Reading a Nanobody Interface on a Bacterial Copper Chaperone

The target is the copper chaperone PCu(A)C from *Vitreoscilla*, possibly a single domain of it. Proteins of this family carry copper in the bacterial periplasm. The binder is a nanobody of 119 residues, changed step by step. Structures and outcomes alike are computed; no laboratory measurement stands behind them, and whether any design really binds is unknown.

Target sequence: MLKKWMAAAVLVAISASAQAQVVADAAWSRMTAATAPTGVVFMQLHNTGKEADALVSATTPVAKKVELHNHIHDNGVMRMRQVAQIEVAAEGHVTLQPGGLHVMLMGLKQPLKLQQTFPLVLKYASGRSQTVTVTVNNGEGMVSTHQKNGAHSQNEHHNHH
Starting binder sequence: QVKLQESGGGLVQPGGSLRLSCASSVPLYSPYVMGWYRQAPGKQRELVAGIDFSGSSKYADSVKGRFTISRDDAKNTVFLQMNSLTTEDTAVYYCNADDIFSIKILIYWGQGTQVTVSS

This is the structural model for those sequences.
């Protein structure tokens, strides 16, 4: 009686692959002056999955260390503060942009030059990794055409822009 | 808009020391990278030193070990301590501020201060 119905359990395992699906795109950086020991990367994070995920770290050959940061207001002054992660809600979006969340490139090995590209390896809390190509521009960076920007896809209170 | 004012230039003998100051209208812990450049007569403006909001610094090879960039957040002031000066350090020294988070390239310059190293 019980052995007839074991075949139905196989289909349940396929649904477990529909987890968080955060994908980064539109990654850009501004060219830097020769004095700049630090650079910055902006991008779009899209989660098409049904579970939240988070960007937790990144690496790149162009810098000694990579950190995740946000801007905060402190007594009317905008300061930068390192954050442990950037959460992307299920079916949500987060925009990393000037005045908000961003990726900091600490200890640049060389100035970032106009039209340069470089790899940035992103690691997510889910254990996924993604390599994006960052394009260096003259500060006229690409702005996402998404209509769901900012407030709906971010867990941070410091959404400035 | 960012306003920068250099001071502390002057005449000094070889082997001497001088301390330049750059007063900033923006807080130094903001998104700006602060720097010192110099321009000798007939030369292109060249990097001397840079410092970011975390205090991380970078130097031109020609000044490493002799010059130190620093910051005082309470005074919104960046300093350049110049030791063991030679006649090759004679130049107009400029402070700058670079907003590395701006969508547009926004680099602000001070008016410059003259440093003359001469016997």
């Amino acid at each position: 009686m019980l052995k007839k119905w074991m075949a139905a359990a196989v289909l349940v395992a396929i649904s477990a692959s529909a987890q968080a699906q955060v994908v980064a795109d539109a990654a850009w950086s501004r060219m830097t002056a020769a004095t700049a020991p630090t650079g910055v990367v902006f991008m779009q994070l899209h989660n098409t999955g049904k579970e939240a995920d988070a960007l937790v770290s990144a690496t790149t050959p162009v810098a000694k260390k990579v950190e995740l940061h946000n801007h905060i207001h402190d007594n009317g002054v905008m300061r930068m503060r390192q954050v442990a992660q950037i959460e992307v809600a299920a079916e949500g979006h987060v925009t990393l942009q000037p005045g908000g969340l961003h990726v900091m490139l600490m200890g640049l090995k060389q100035p970032l030059k106009l039209q340069q590209t470089f790899p940035l390896v992103l690691k997510y809390a889910s254990g996924r990794s993604q390599t994006v190509t960052v394009t260096v521009n003259n500060g006229e960076g690409m702005v996402s055409t998404h209509q769901k920007n900012g407030a709906h896809s971010q867990n941070e209170h410091h959404n400035h822009h | 808009q960012v306003k920068l004012q250099e001071s502390g230039g002057g005449l000094v003998q070889p082997g001497g020391s001088l301390r330049l100051s750059c007063a900033s209208s923006v807080p130094l812990y903001s998104p700006y990278v602060m720097g010192w450049y110099r321009q000798a007569p007939g030369k292109q403006r060249e990097l001397v030193a840079g410092i970011d909001f975390s205090g991380s610094s970078k130097y031109a090879d020609s000044v490493k070990g002799r010059f130190t960039i620093s910051r005082d957040d309470a005074k919104n002031t960046v300093f350049l301590q110049m030791n063991s000066l030679t006649t090759e350090d004679t130049a107009v020294y400029y402070c700058n501020a670079d907003d590395i988070f701006s969508i547009k390239i926004l680099i602000y310059w001070g008016q410059g201060t003259q440093v003359t190293v001469s016997s």

Residues are numbered sequentially along each chain, not by an antibody scheme. The target site combines a loop from Met31 to Pro37, strands bearing Val40, Phe42, His71, Met80 and His102, a second loop from Gly107 to Pro111, and a stretch around Asn138, Gly139 and Met142. Much of it is nonpolar, with Arg30 supplying a positive charge at one edge. In each round, substitutions are made in the best design so far, the parent sequence.

1. The first round makes K58R/I105L, with position 58 in CDR2 and position 105 in CDR3. The model gives no reliable placement of the starting binder, so the old contacts of Lys58 and Ile105 cannot be stated. The pair is evaluated for its effect on binding, and the predicted call is favorable; it becomes the parent sequence. The Arg58 side chain now hydrogen-bonds to the backbone of target Ala36 and Leu108, while Leu105 packs against Met31 and Ala33. Both changes are conservative, and the round cannot divide the credit.

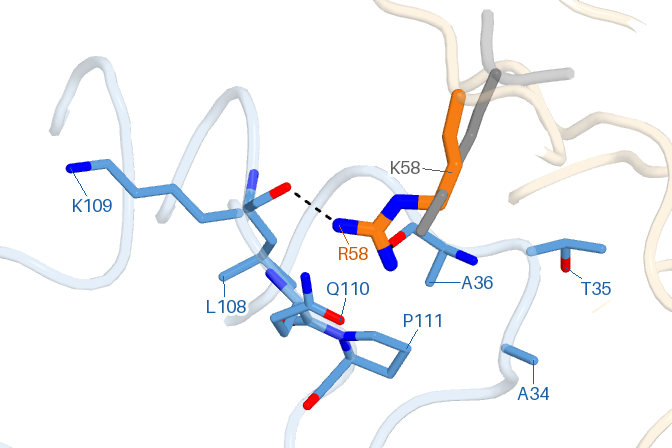
Close-up of K58R, with the old side chain in gray, the new one in orange and target residues, including Ala36 and Leu108, in blue. Dashes in these pictures mark polar contacts in a single prediction; some don't hold up in repeat predictions, and the text doesn't count them.

2. I100S changes a CDR3 isoleucine that packs against target Met104. Here is the takeaway: predicted binding deteriorates badly, and the parent sequence stays. No dependable contact is modelled for Ser100. Serine is small and polar, so it probably cannot replace the nonpolar surface that isoleucine offers.

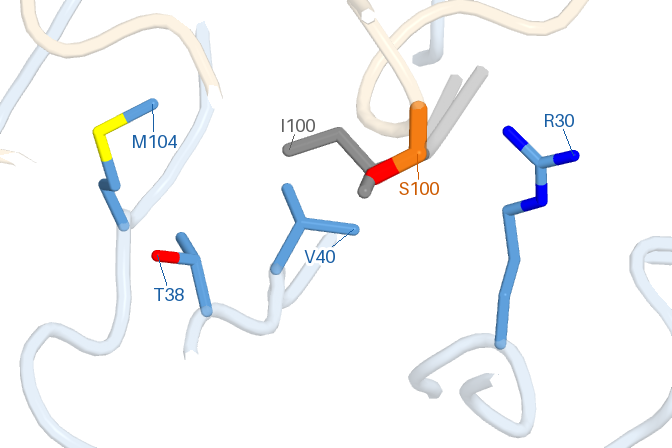
Close-up of I100S beside target residues Thr38, Val40 and Met104.

3. L105N replaces the CDR3 leucine that rests on target Met31 and Ala33. Against the target, the variant is predicted to perform worse than the running best, by a plain margin, and is set aside. Asn105 has no reliably modelled contact. A polar amide is likely a poor match for this nonpolar patch.

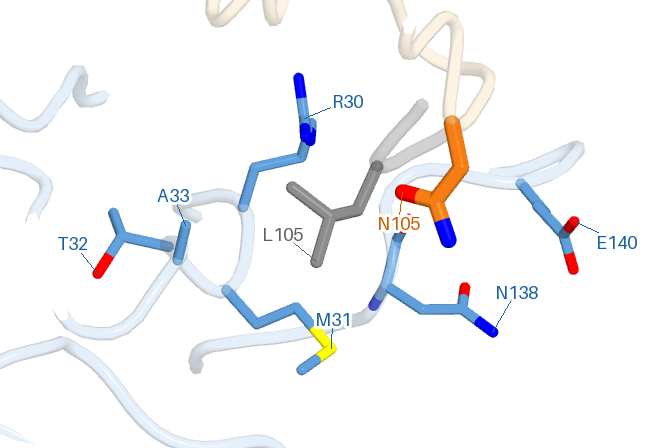
Close-up of L105N beside target residues Met31, Ala33 and Asn138.

4. R58N/L105K alters both positions from the first round: Arg58, bonded through its side chain to the backbone of Ala36 and Leu108, and Leu105, packed on Met31 and Ala33. Bearing both substitutions, the binder is predicted to bind far less strongly, and the parent sequence is kept. Neither new residue has a trustworthy contact. Asparagine is shorter than arginine and uncharged, which may matter, but the two changes are not separated here.

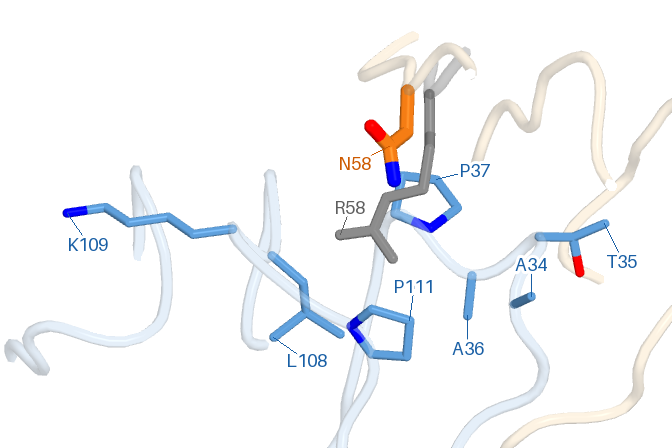
Close-up of R58N beside target residues Ala36, Pro37 and Leu108.

5. G50A/D98K/L105W touches three sites. Gly50 in CDR2 only grazes target Thr35, Asp98 in CDR3 forms a salt bridge with Arg30, and Leu105 packs on Met31 and Ala33. The triple change is evaluated for binding, and the predicted call is strongly unfavorable; the parent sequence stands. None of the new residues is confidently placed. Lysine would set a positive charge near Arg30, a likely handicap, though the share of each substitution is unknown.

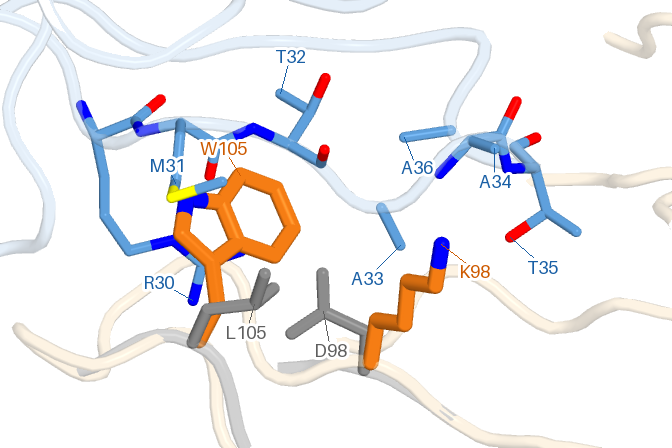
Close-up of L105W and D98K, laid onto the earlier design's pose, beside target residues Arg30, Met31 and Ala33.

6. R58K/F101P returns position 58 to lysine and changes Phe101, a CDR3 residue packed among target Val40, Phe42, His71, Met80 and His102. The takeaway is that predicted binding deteriorates sharply, so the parent sequence is unchanged. Contacts for Lys58 and Pro101 cannot be read with confidence. Proline has a much smaller side chain than phenylalanine and may fill this nonpolar area poorly, but R58K could also contribute.

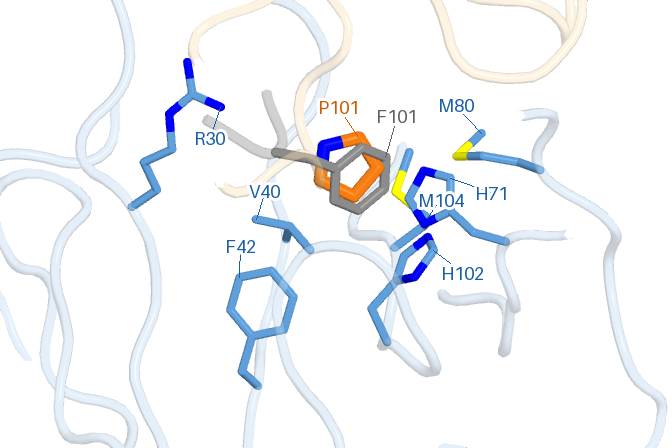
Close-up of F101P beside target residues Val40, Phe42, His71, Met80 and His102.

7. R58A stands alone, removing the side chain that hydrogen-bonds to the backbone of Ala36 and Leu108. Against the target, this variant is predicted to perform far worse than the running best, and it is not carried forward. Alanine has no polar side-chain group to make those bonds, which probably explains much of the loss. With no second edit, the effect belongs to position 58.

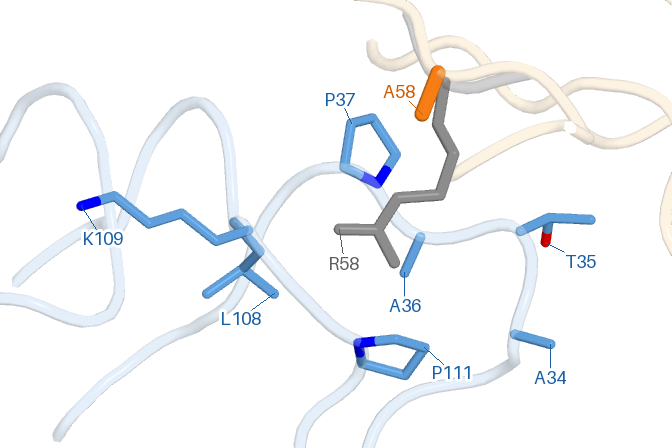
Close-up of R58A, laid onto the earlier design's pose, beside target residues Ala36, Leu108 and Lys109.

8. D98E/F101L changes two CDR3 residues: Asp98, in a salt bridge with Arg30, and Phe101, packed on Val40, Phe42, His71, Met80 and His102. Bearing the pair, the binder is predicted to bind more strongly, and it becomes the parent sequence. Glu98 keeps the salt bridge, packs on Thr32 and Ala33, and its side chain hydrogen-bonds to the backbone of Ala33. Leu101 keeps all its predecessor's partners except Phe42. Elsewhere, Phe53 gains Met106 and Ile100 gains Thr38. Glutamate is longer than aspartate with the same charge, which may help, though the credit is shared.

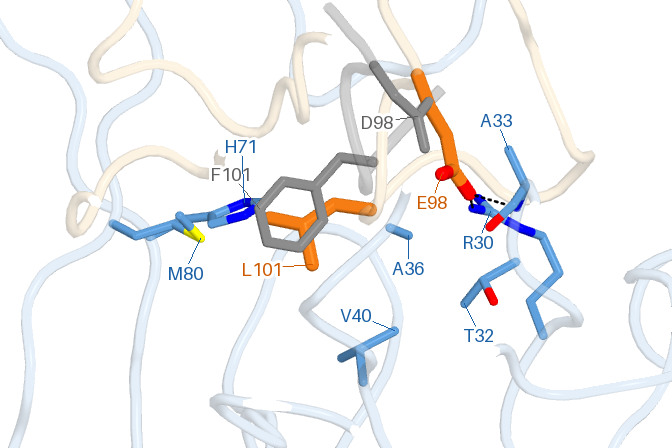
Close-up of F101L and D98E beside target residues Arg30, Ala33, His71 and Met80.

9. V33P/R58D/N96Y spans three regions. Val33 in CDR1 packs on target Ala36 and Pro37, and Asn96 in CDR3 just reaches Thr35. Arg58 now packs on Thr35, Gln110 and Pro111, and its side chain bonds to the backbone of Ala36, Leu108 and Lys109. The combination is evaluated, and the predicted call is heavily unfavorable; the parent sequence remains. No new contact is reliable. Aspartate is shorter than arginine and opposite in charge, a plausible but unisolated cause.

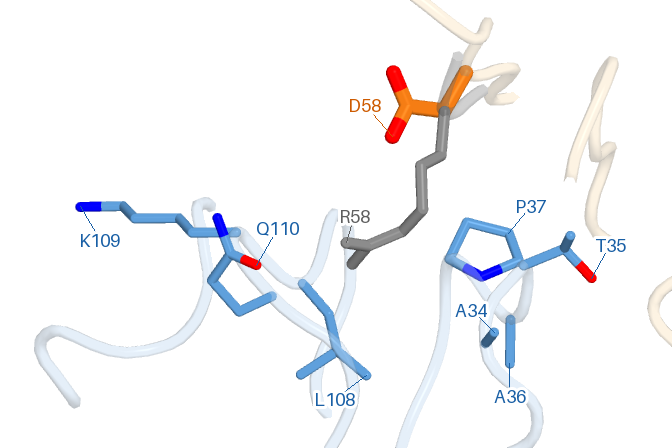
Close-up of R58D beside target residues Ala36, Leu108, Lys109 and Gln110.

10. S57F/R58E changes neighboring CDR2 residues. Ser57 makes slight contact with Pro37, while Arg58 has the broad set of contacts just described. The takeaway is a large predicted deterioration in binding, and the parent sequence is retained. Neither Phe57 nor Glu58 has a dependable contact. Glutamate is longer than aspartate but still reverses arginine's charge, which likely suits this spot badly; the part played by Phe57 is unclear.

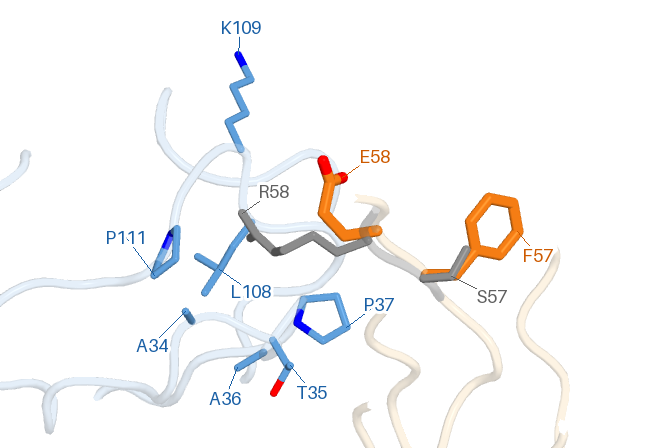
Close-up of R58E and S57F, laid onto the earlier design's pose, beside target residues Ala36, Pro37 and Leu108.

11. I100L/S102A/L106E falls entirely in CDR3. Ile100 packs on Thr38 and Met104, Ser102 hydrogen-bonds to Arg30 through its backbone, and Leu106 has no steady target contact. Against the target, the triple variant is predicted to perform better than the running best, and it becomes the parent sequence. Leu100 keeps Thr38 but loses Met104, Ala102 keeps its backbone bond, and Glu106 still lacks a steady contact. Leu105 gains packing on Thr32 and Ala33, while Glu98 loses Thr32. These mixed shifts do not clearly explain the gain.

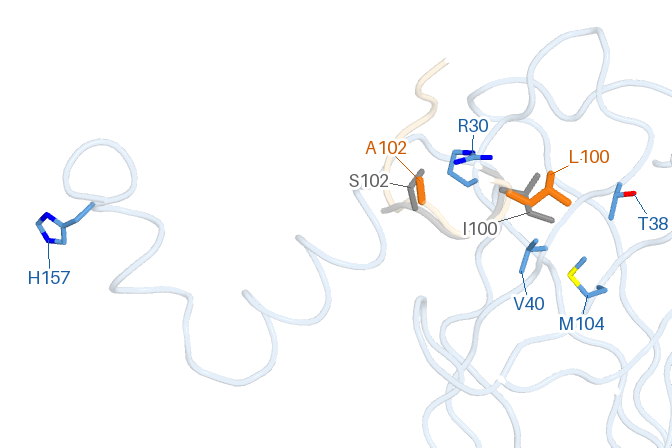
Close-up of I100L and S102A beside target residues Arg30, Thr38 and Met104.

12. I103P replaces a CDR3 isoleucine packed on target Pro98, Gly139 and Met142. Bearing it, the binder is predicted to bind with about unchanged strength, so the parent sequence keeps its isoleucine. Pro103 still packs on Pro98 and has a backbone-to-backbone hydrogen bond with Gly139, but packing on Met142 is gone. The remaining contacts may be enough to hold the balance.

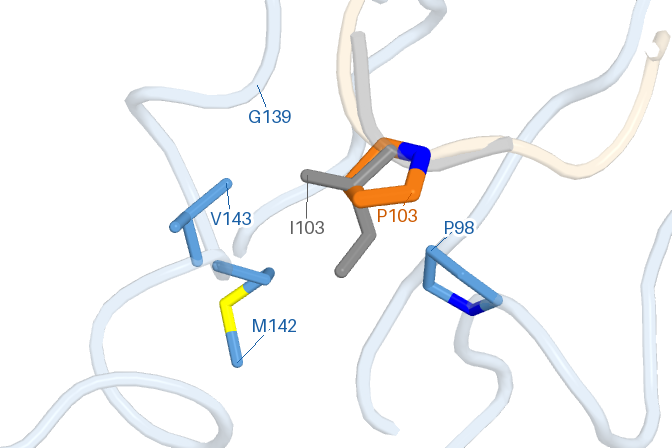
Close-up of I103P beside target residues Pro98, Gly139 and Met142.

13. Y29R/L105E pairs a CDR1 tyrosine that lightly meets target Val77 with Leu105, which packs on Arg30, Met31, Thr32 and Ala33 and bonds through its backbone to Asn138. The pair is evaluated, and the predicted call is severely unfavorable; the parent sequence stays. The new contacts are not resolved with confidence. Even with Arg30 nearby, a charged side chain probably fits poorly against Met31 and Ala33, though Y29R clouds the reading.

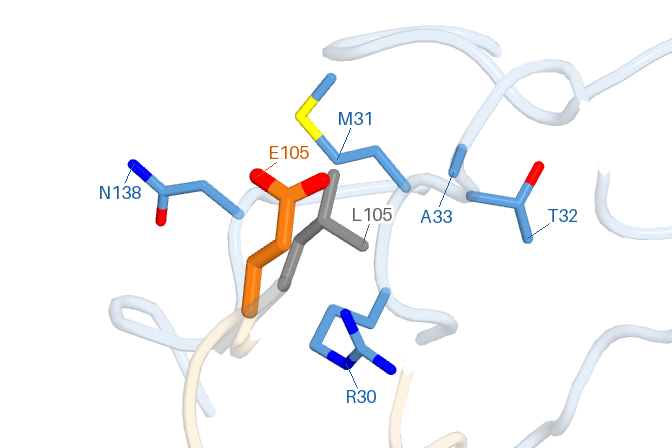
Close-up of L105E beside target residues Arg30, Met31, Ala33 and Asn138.

14. K104R/L105F changes two adjacent CDR3 residues. Lys104 packs on Asn138 and bonds through its backbone to Arg30; Leu105 has the contacts given in the previous round. The takeaway is that predicted binding deteriorates greatly, and the parent sequence is kept. Arg104 forms a salt bridge with target Glu140, but both backbone bonds disappear, and Phe105 loses Met31 while keeping Arg30, Thr32 and Ala33. Leu100 gains a backbone bond to Arg30, and Leu101 gains Phe42. With gains beside losses, the contacts alone do not account for so large a drop.

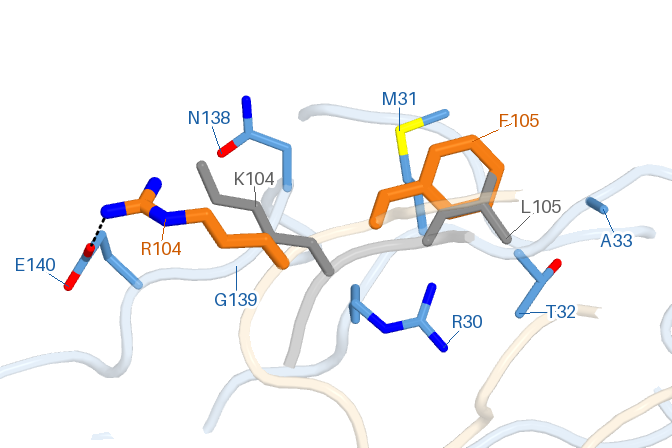
Close-up of L105F and K104R beside target residues Arg30, Ala33, Asn138 and Glu140.

15. S56R changes a CDR2 serine that packs on target Pro37. Against the target, the variant is predicted to perform better than the running best, and it becomes the parent sequence. Arg56 keeps Pro37 and adds Met106 and Gly107. The longer side chain probably covers more of the surface, and as a single substitution it carries the gain alone.

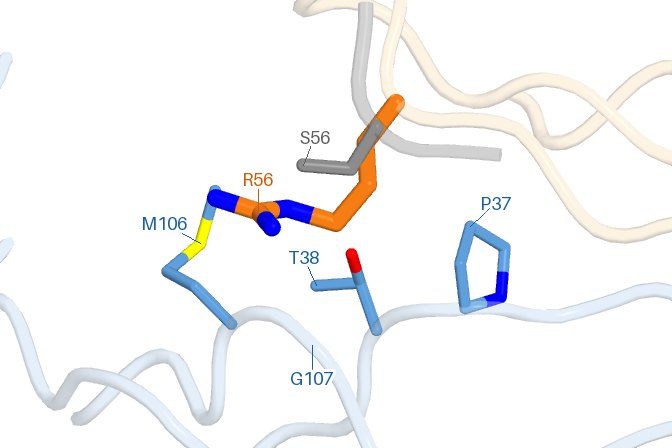
Close-up of S56R beside target residues Pro37, Met106 and Gly107.

This last parent sequence is the best overall, predicted to be far better than the starting binder, with moderate confidence in its modelled interface.

Final binder sequence: QVKLQESGGGLVQPGGSLRLSCASSVPLYSPYVMGWYRQAPGKQRELVAGIDFSGRSRYADSVKGRFTISRDDAKNTVFLQMNSLTTEDTAVYYCNAEDLLAIKLEIYWGQGTQVTVSS

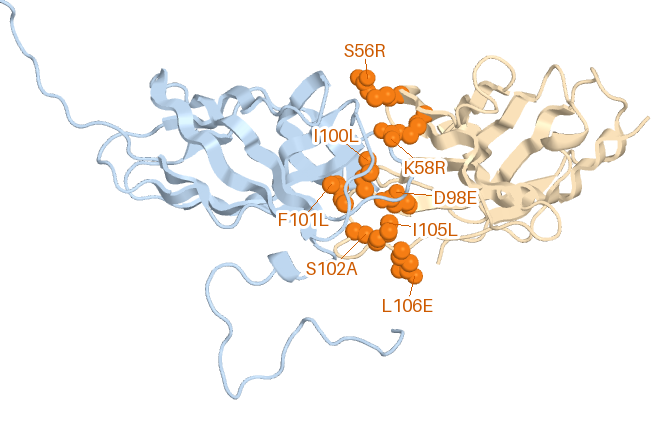
The whole final complex, with the target in pale blue, the binder in pale orange and the side chains that differ from the start as orange spheres.

What does this target want from a binder? The predictions most clearly favor arginine at position 58, where a long, positive side chain can bond to the backbone of the 107–111 loop. Alanine alone is costly there, and asparagine, lysine, aspartate and glutamate all appear in losing combinations. Arginine at 56 adds useful cover over Pro37, Met106 and Gly107.

In CDR3, position 105 favors leucine against Met31 and Ala33. Asparagine alone is worse, while lysine, glutamate, tryptophan and phenylalanine fail only in company, so their separate costs are uncertain. Position 100 needs a nonpolar side chain: serine alone is harmful, and leucine is accepted within a winning set. Position 98 appears to want an acid facing Arg30, with glutamate carried forward and lysine best avoided, though neither was tested alone. At 101, leucine serves well among Val40, His71, Met80 and His102, while proline is doubtful. Position 103 is more forgiving, tolerating isoleucine or proline.

The predictions therefore favor keeping the arginine at 58, the acid near Arg30 and the nonpolar CDR3 contacts together, and avoiding polar or charged replacements where the target surface is nonpolar.